The target was a DUF6916 domain-containing protein from Shewanella, and the sequence used may be just one domain of it. The site lay across several strands and their neighboring loops, and the binder was a 118-residue nanobody. All structures and binding outcomes here came from computation, and none was tested by experiment.

Target: MIDQANNLPIPSYQTFKQLIGKTVNVEDPQGNHLELIIDEIVTGSAHNQNYESFTTRLKDTLPNRVPQGCYTFSHPIIGKQWLFCSAISATQYEIVINREVEL

Starting nanobody: EVQLVESGGGLVQPGGSLRLSCTASGMSGTILAMGWYRQAPGNQRELAATIFINGRLNYADSVKGRFTISRDKNTVYLQMNSLKPEDTAVYYCHLYYFKRGLGQFLYWGQGTQVTVSS

Predicted complex (target, then binder):
């Protein structure tokens, strides 16, 4: 039995920023695991005190291991998070999150 | 824009049943998941049930076997049976959707009150 993202809402932009330079585990739908490095996190134009809009950029040392799709990303700081991930090059990926700030 | 319309909450006695529904509209992307989180007074919002585009279901342990989540297109349903006072909470519809070129978006409904009391 594979756990999905746990009971917590997706963590804040400030929480994700703590991952810069760190490694996250990535689990695909078949249960295979690999690791990606969080390279940078940048805000979009809609980002403000009431709305989070940010892009987490990730990199791999080996090419073409993460086809576009949904994966479980995990690290103690964010727990397990089921997120859509796009490939922007053979070794670079991004996760774009847009959401109203939770009350 | 995107809107979530919840219904089905109310007051029931212990052992009773309620069926929540939530309809998402105003989207031009793909729904990746829908479901409910709940928040009792003084507590953090917690998962109740989620249904994912790939067919997977995720239930909190406290509701397993009593709640059933299902989805028909843009509408998600939560059948709540054998309700207990501990299920009293505001239930928030949750929408996780993807729009090509813009990324993923997460929305909450306004919440619907469920009260289980004799």
């Amino acid at each position: 039995m594979i756990d999905q993202a746990n009971n917590l809402p997706i963590p804040s932009y400030q929480t994700f920023k703590q991952l810069i330079g760190k490694t996250v585990n990535v689990e695909d739908p078949q249960g295979n695991h690999l690791e990606l490095i969080i390279d940078e996190i940048v805000t979009g134009s809609a980002h403000n005190q009431n709305y989070e809009s940010f892009t987490t950029r990730l990199k791999d040392t080996l090419p073409n291991r993460v086809p576009q799709g949904c994966y479980t990303f995990s690290h103690p700081i964010i727990g397990k998070q089921w997120l859509f991930c796009s490939a922007i090059s053979a070794t670079q990926y991004e996760i774009v999150i847009n959401r109203e700030v939770e009350l | 824009e995107v809107q979530l319309v919840e219904s089905g909450g109310g007051l029931v006695q212990p052992g009773g049943s309620l069926r929540l529904s939530c309809t998402a509209s105003g989207m031009s992307g793909t729904i990746l998941a829908m479901g409910w989180y709940r928040q009792a007074p003084g507590n953090q919002r917690e998962l109740a049930a989620t249904i994912f585009i790939n067919g997977r279901l995720n239930y909190a342990d406290s509701v397993k076997g009593r709640f059933t989540i299902s989805r028909d297109k843009n509408t998600v349903y939560l059948q709540m049976n054998s309700l207990k006072p501990e299920d009293t909470a505001v239930y928030y519809c949750h929408l996780y959707y993807f729009k090509r070129g813009l990324g993923q978006f997460l929305y909450w409904g306004q919440g619907t009150q469920v009260t289980v009391s004799s």

Numbering runs sequentially along each chain rather than following an antibody scheme. Changes always refer to the nanobody, and target residues are marked as such.

The site included a hydrophobic patch at target C70, W82 and F84, a strand from I95 to E100, and loops around P9 and E102. At the start, the nanobody's CDR3 ran alongside that strand, with Q104 and L106 forming backbone hydrogen bonds to it. L32, F52, Y96 and F98 covered the patch, while framework residues R45 and W108 met target E102. Each mutant was built on the best design so far, called the reference, and compared with it.

The first mutant was F52→V + N58→E, both in CDR2. F52 had rested against target W82, and N58 had grazed target A5. Predicted binding was about the same, so the starting design remained the reference. Valine still reached W82, and glutamate only brushed target Q4, A5 and N6, suggesting that this contact with the tryptophan did not require a ring.

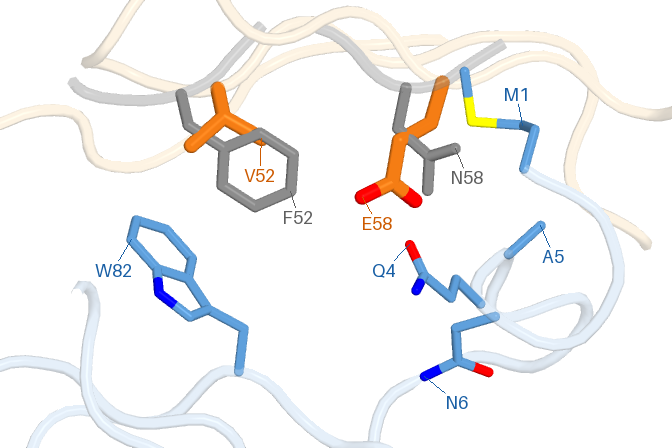
F52→V + N58→E with target M1, Q4, A5, N6 and W82, showing old side chains in gray, new ones in orange and target residues in blue. Dashes in these pictures mark polar contacts in a single prediction; only those that persist from model to model count as bonds in the text.

Y96→F removed a hydroxyl from a CDR3 tyrosine that lay against target W82 and hydrogen-bonded to the backbone of target W82 and F84. The mutant ranked level with the reference and was set aside. Phenylalanine lost those bonds but touched target W82 and L83, while the nanobody's L32 slipped off W82. The ring's packing may have mattered more than the hydroxyl.

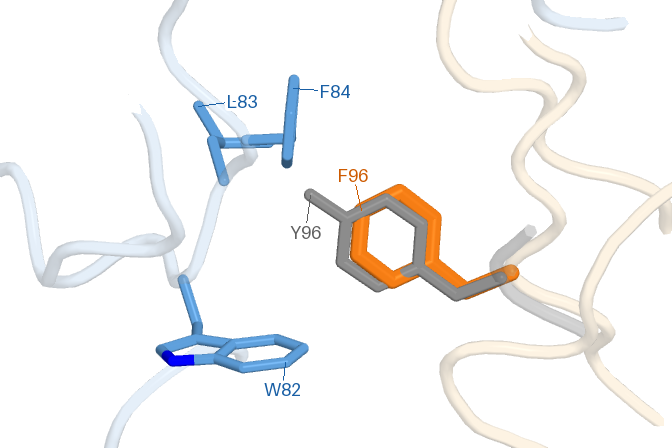
Y96→F beside target W82, L83 and F84.

Next came N54→F + L106→Y. N54, in CDR2, had no consistent partner, whereas L106 sat against target I10 and R99 and paired with the backbone of target N98. Predicted binding was stronger, and this became the reference. Y106 kept those contacts, reached target I97 and added a backbone bond to target E100, which neighboring Y107 now touched too. L32 lost its packing against target W82, and F54 found no lasting partner. Longer strand pairing was a plausible explanation, although neither change was tried alone.

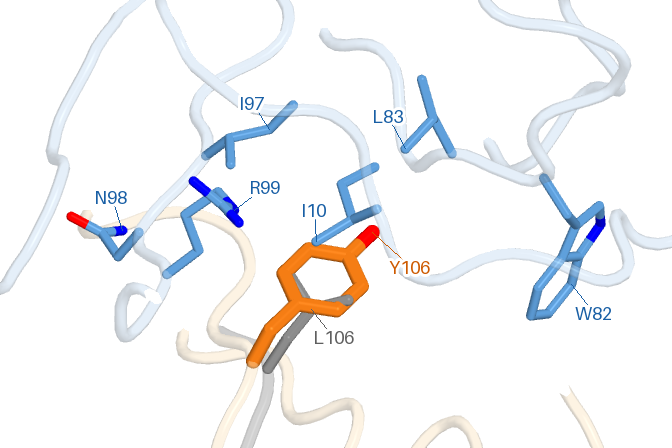
L106→Y among target I10, W82, L83, I97, N98 and R99.

G103→A added a methyl group in CDR3, where glycine had made only glancing contact with target V96 and N98. The mutant ranked far worse, and no reliable bound arrangement emerged. Glycine can adopt backbone angles that other residues resist, so alanine may have strained or crowded the turn leading into the paired strand.

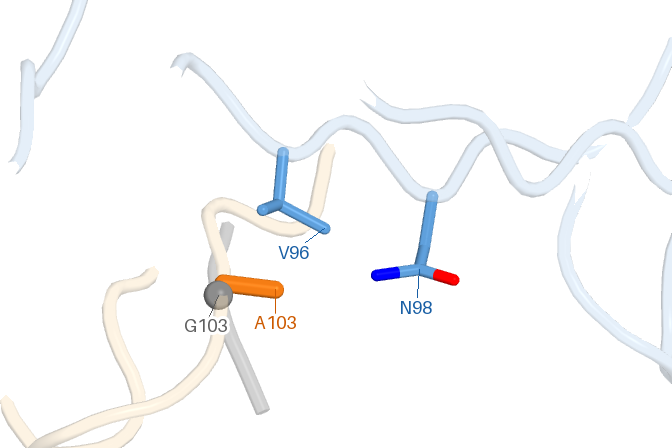
G103→A near target V96 and N98.

L32→R + Q104→I altered CDR1 and CDR3 together. L32 had skimmed target C70 and W82. Q104 had lain against target F84 and I97, with hydrogen bonds to target F84, V96 and N98. Predicted binding was much weaker, and the nanobody could not be placed with confidence. Isoleucine cannot make glutamine's side-chain hydrogen bonds, and arginine brought charge toward a hydrophobic patch. Either could have been responsible.

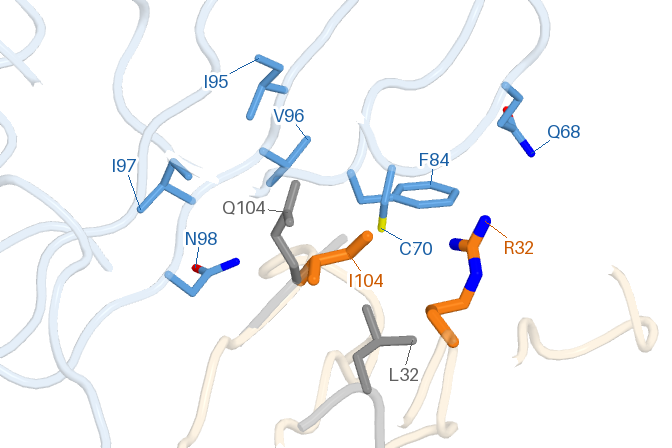
L32→R + Q104→I with target Q68, C70, F84, I95, V96, I97 and N98.

In N58→K + F105→L, the asparagine had been hydrogen-bonded to the backbone of target A5, and the CDR3 phenylalanine had leaned on target N98. The pair was expected to hurt badly, leaving no trustworthy model of the complex. Position 58 had accepted glutamate earlier, which cast some suspicion on F105→L, though lysine could have behaved differently.

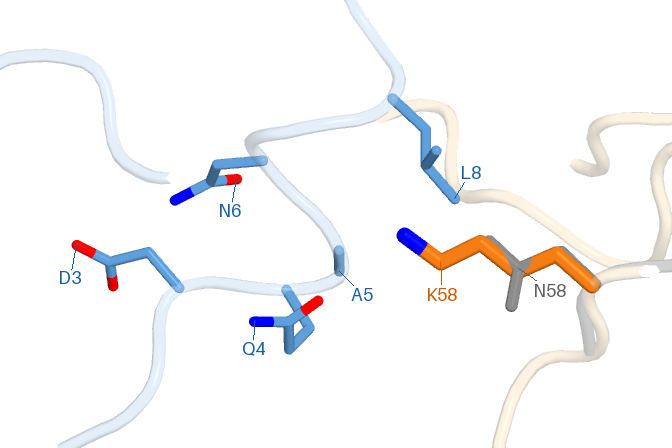
N58→K near target D3, Q4, A5, N6 and L8.

L57→N + Y107→R replaced a CDR2 leucine that had brushed target D3 and a CDR3 tyrosine that had rested on target E100. The ranking hardly moved, and the reference stayed. N57 had no regular contact, R107 formed a salt bridge with E100, and L32 settled back against target W82. An exposed salt bridge competes with water, which may be why matching the charge brought no net gain.

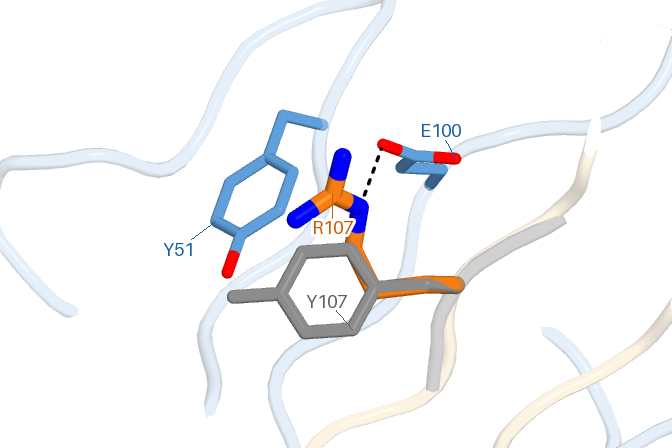
Y107→R beside target Y51 and E100.

F52→Q + R56→K changed two CDR2 residues that touched target I2, with F52 also meeting target W82. Predicted binding was essentially unchanged, and neither change was kept. Q52 still lay against W82, K56 lost steady contact, and L32 picked up target F84. Y106, Y107 and W108 also lost contacts with target E100. The contacts did not explain the tie, but it cautioned against giving E100 too much credit.

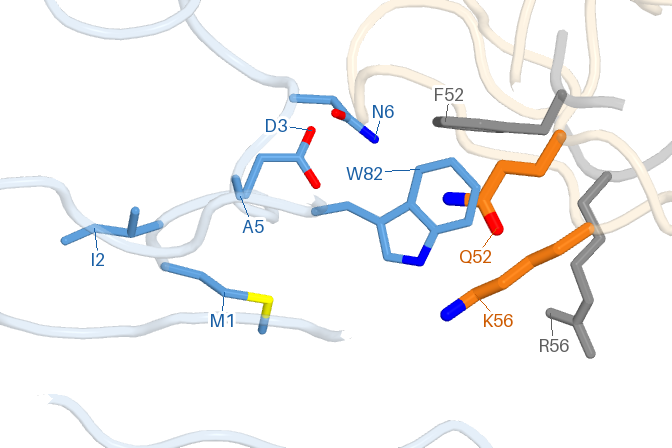
F52→Q + R56→K with target M1, I2, D3, A5, N6 and W82.

F105→D exchanged the ring lying against target N98 for a small, negatively charged side chain. This mutant ranked far below the reference and gave no dependable binding geometry. Lost packing, the cost of burying a charge, or both could have accounted for that.

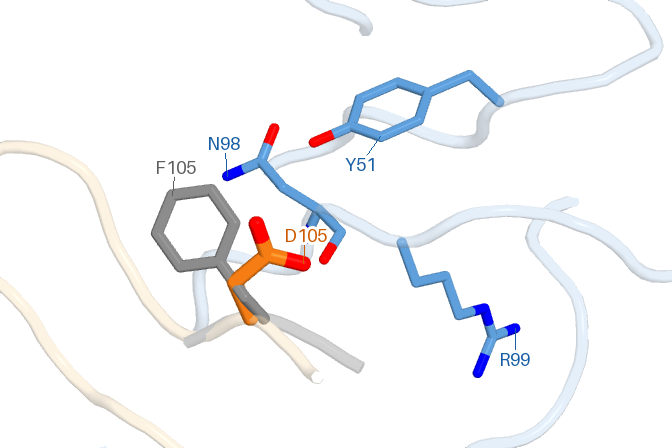
F105→D near target Y51, N98 and R99.

F105→G removed the same side chain from target N98 altogether. Predicted binding was again much weaker, with the nanobody's placement uncertain. Charge therefore could not be the whole explanation at this position. The ring probably supplied packing or helped hold CDR3 in shape.

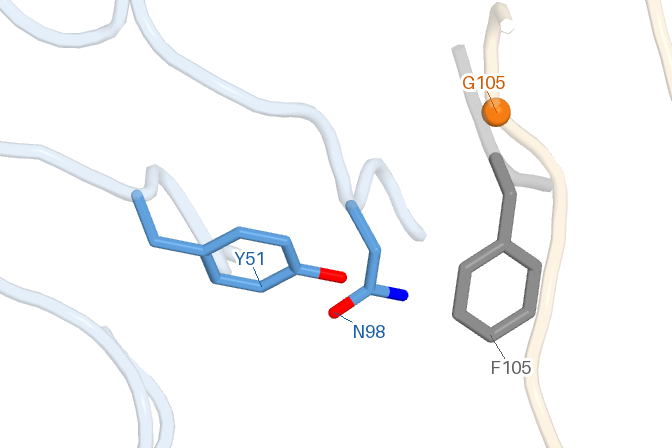
F105→G near target Y51 and N98.

L57→G stripped away the leucine that had lightly touched target D3. It was expected to make little difference and was not carried forward. Glycine made no lasting contact, and neighboring R56 let go of target I2. As with asparagine at 57, the tie suggested that this edge of the interface contributed little.

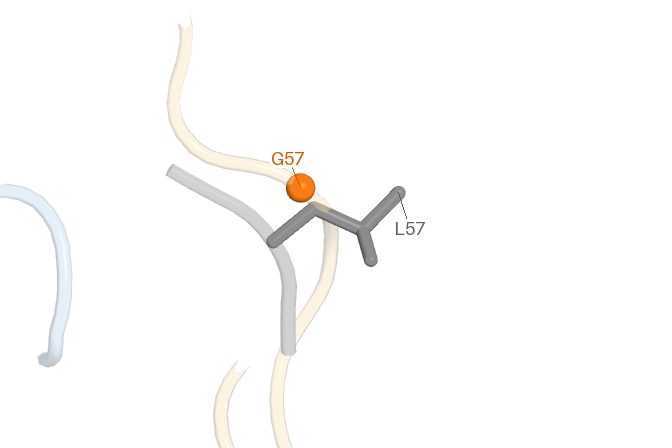
L57→G, with no target residue close enough to be drawn.

L32→M returned to the CDR1 leucine at the fringe of target C70 and W82. The mutant ranked better and became the reference. Methionine nestled against W82, R56 gained a salt bridge with target D3, and Q104 lost its side-chain bond to the backbone of target V96. A longer, flexible nonpolar side chain probably fitted the tryptophan better, and here the gain belonged to a single change.

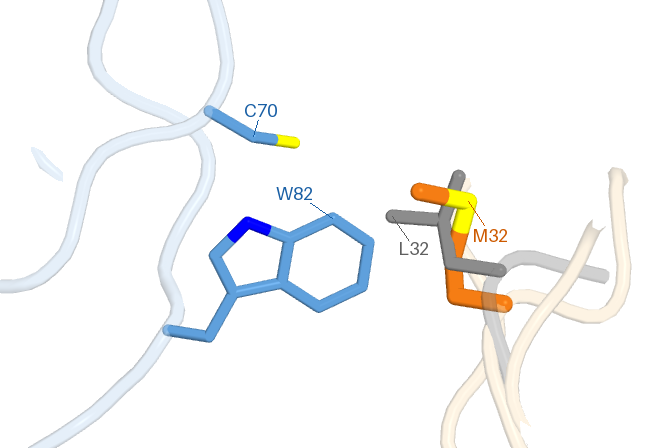
L32→M beside target C70 and W82.

F52→I + F105→M replaced one ring that touched target I2 and W82 and another that touched target N98. Predicted binding was far weaker, and no convincing complex formed. Since valine and glutamine had been tolerated at 52, methionine at 105 was the likelier cause. Hydrophobicity alone seemed insufficient there.

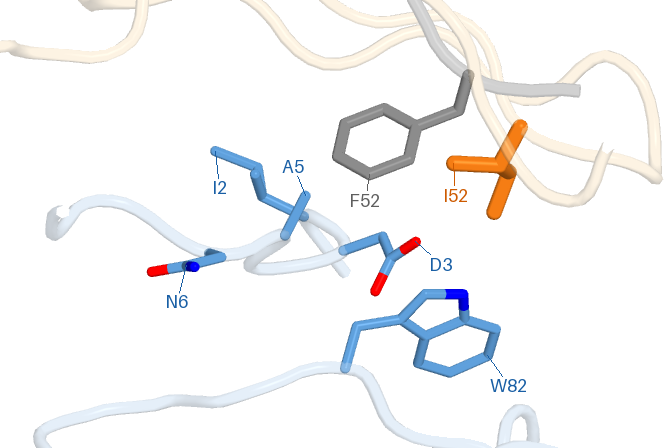
F52→I with target I2, D3, A5, N6 and W82.

F105→W offered a larger aromatic side chain in place of the one against target N98. It ranked much worse. Tryptophan kept that contact and reached target Y51, and Q104 recovered its side-chain bond to target V96, so the contacts did not explain the drop. Together with the smaller replacements, it suggested a need for phenylalanine's particular size and shape.

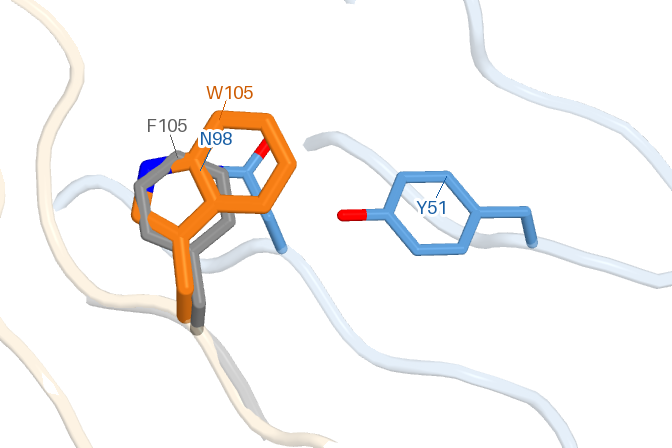
F105→W beside target Y51 and N98.

Y106→L + Y107→N restored the original leucine and shortened its neighbor. Y106 had touched target I10, I97 and R99 and paired with the backbone of target N98 and E100. Y107 had lain against target Y51 and E100, hydrogen-bonding to Y51. The changes were expected to help, and the mutant became the reference.

L106 kept the backbone pairing, which evidently did not require tyrosine, and traded target I97 for P9. N107 gave up Y51 and hydrogen-bonded to E100. The nanobody's Y37, H94 and Y96 gained contacts with target N7, P9 and I10, respectively, while L47 left target N7 and R56 lost its salt bridge. Smaller side chains may have let that target loop settle closer, but the two changes could not be credited separately.

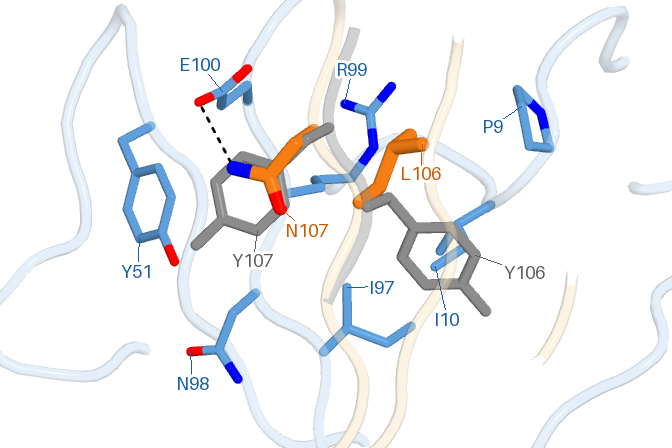
Y106→L + Y107→N among target P9, I10, Y51, I97, N98, R99 and E100.

F52→Y + F105→R added a hydroxyl to the ring against target W82 and put a positive charge where the other ring met target N98. Predicted binding was much weaker, with no credible docked arrangement. Tyrosine could not be cleared, but the result matched every other mutant that had replaced F105.

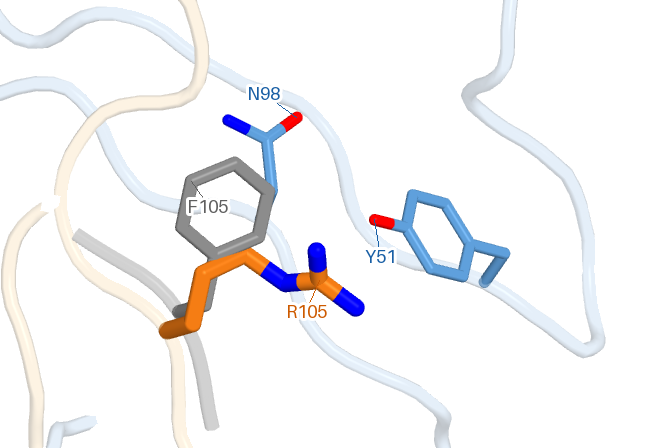
F105→R near target Y51 and N98.

The best design overall was therefore the reference that emerged from Y106→L + Y107→N. It differed from the start by L32→M + N54→F + Y107→N, ranked far better, and had a confidently predicted interface.

Final nanobody: EVQLVESGGGLVQPGGSLRLSCTASGMSGTIMAMGWYRQAPGNQRELAATIFIFGRLNYADSVKGRFTISRDKNTVYLQMNSLKPEDTAVYYCHLYYFKRGLGQFLNWGQGTQVTVSS

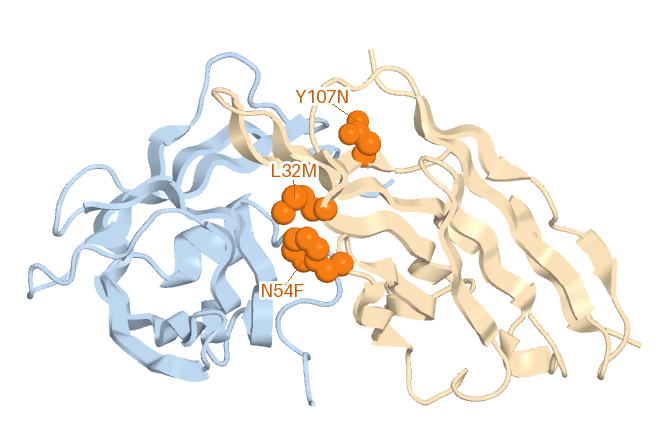
The final complex, with the target in pale blue, the nanobody in pale orange and side chains that differ from the start as orange spheres.

For this target, the predictions favored a CDR3 that paired with the backbone of target V96, N98 and E100. That meant keeping glycine at 103 and, above all, phenylalanine at 105, where smaller, larger and charged replacements all fared badly. Glutamine at 104 also looked worth preserving for its hydrogen bonds, although it was never changed alone. Leucine at 106 with a small, polar asparagine at 107 was the preferred pairing, beside W108 against target P9, E100 and E102.

Over target W82 and F84, the models favored nonpolar cover, with methionine at 32, an aromatic ring at 96 and the unchanged F98. CDR2 accepted several replacements, and F54 was retained without evidence of a contact of its own. The predictions argued against disturbing positions 103 to 105, and against assuming that an extra salt bridge or a bigger ring would improve the fit.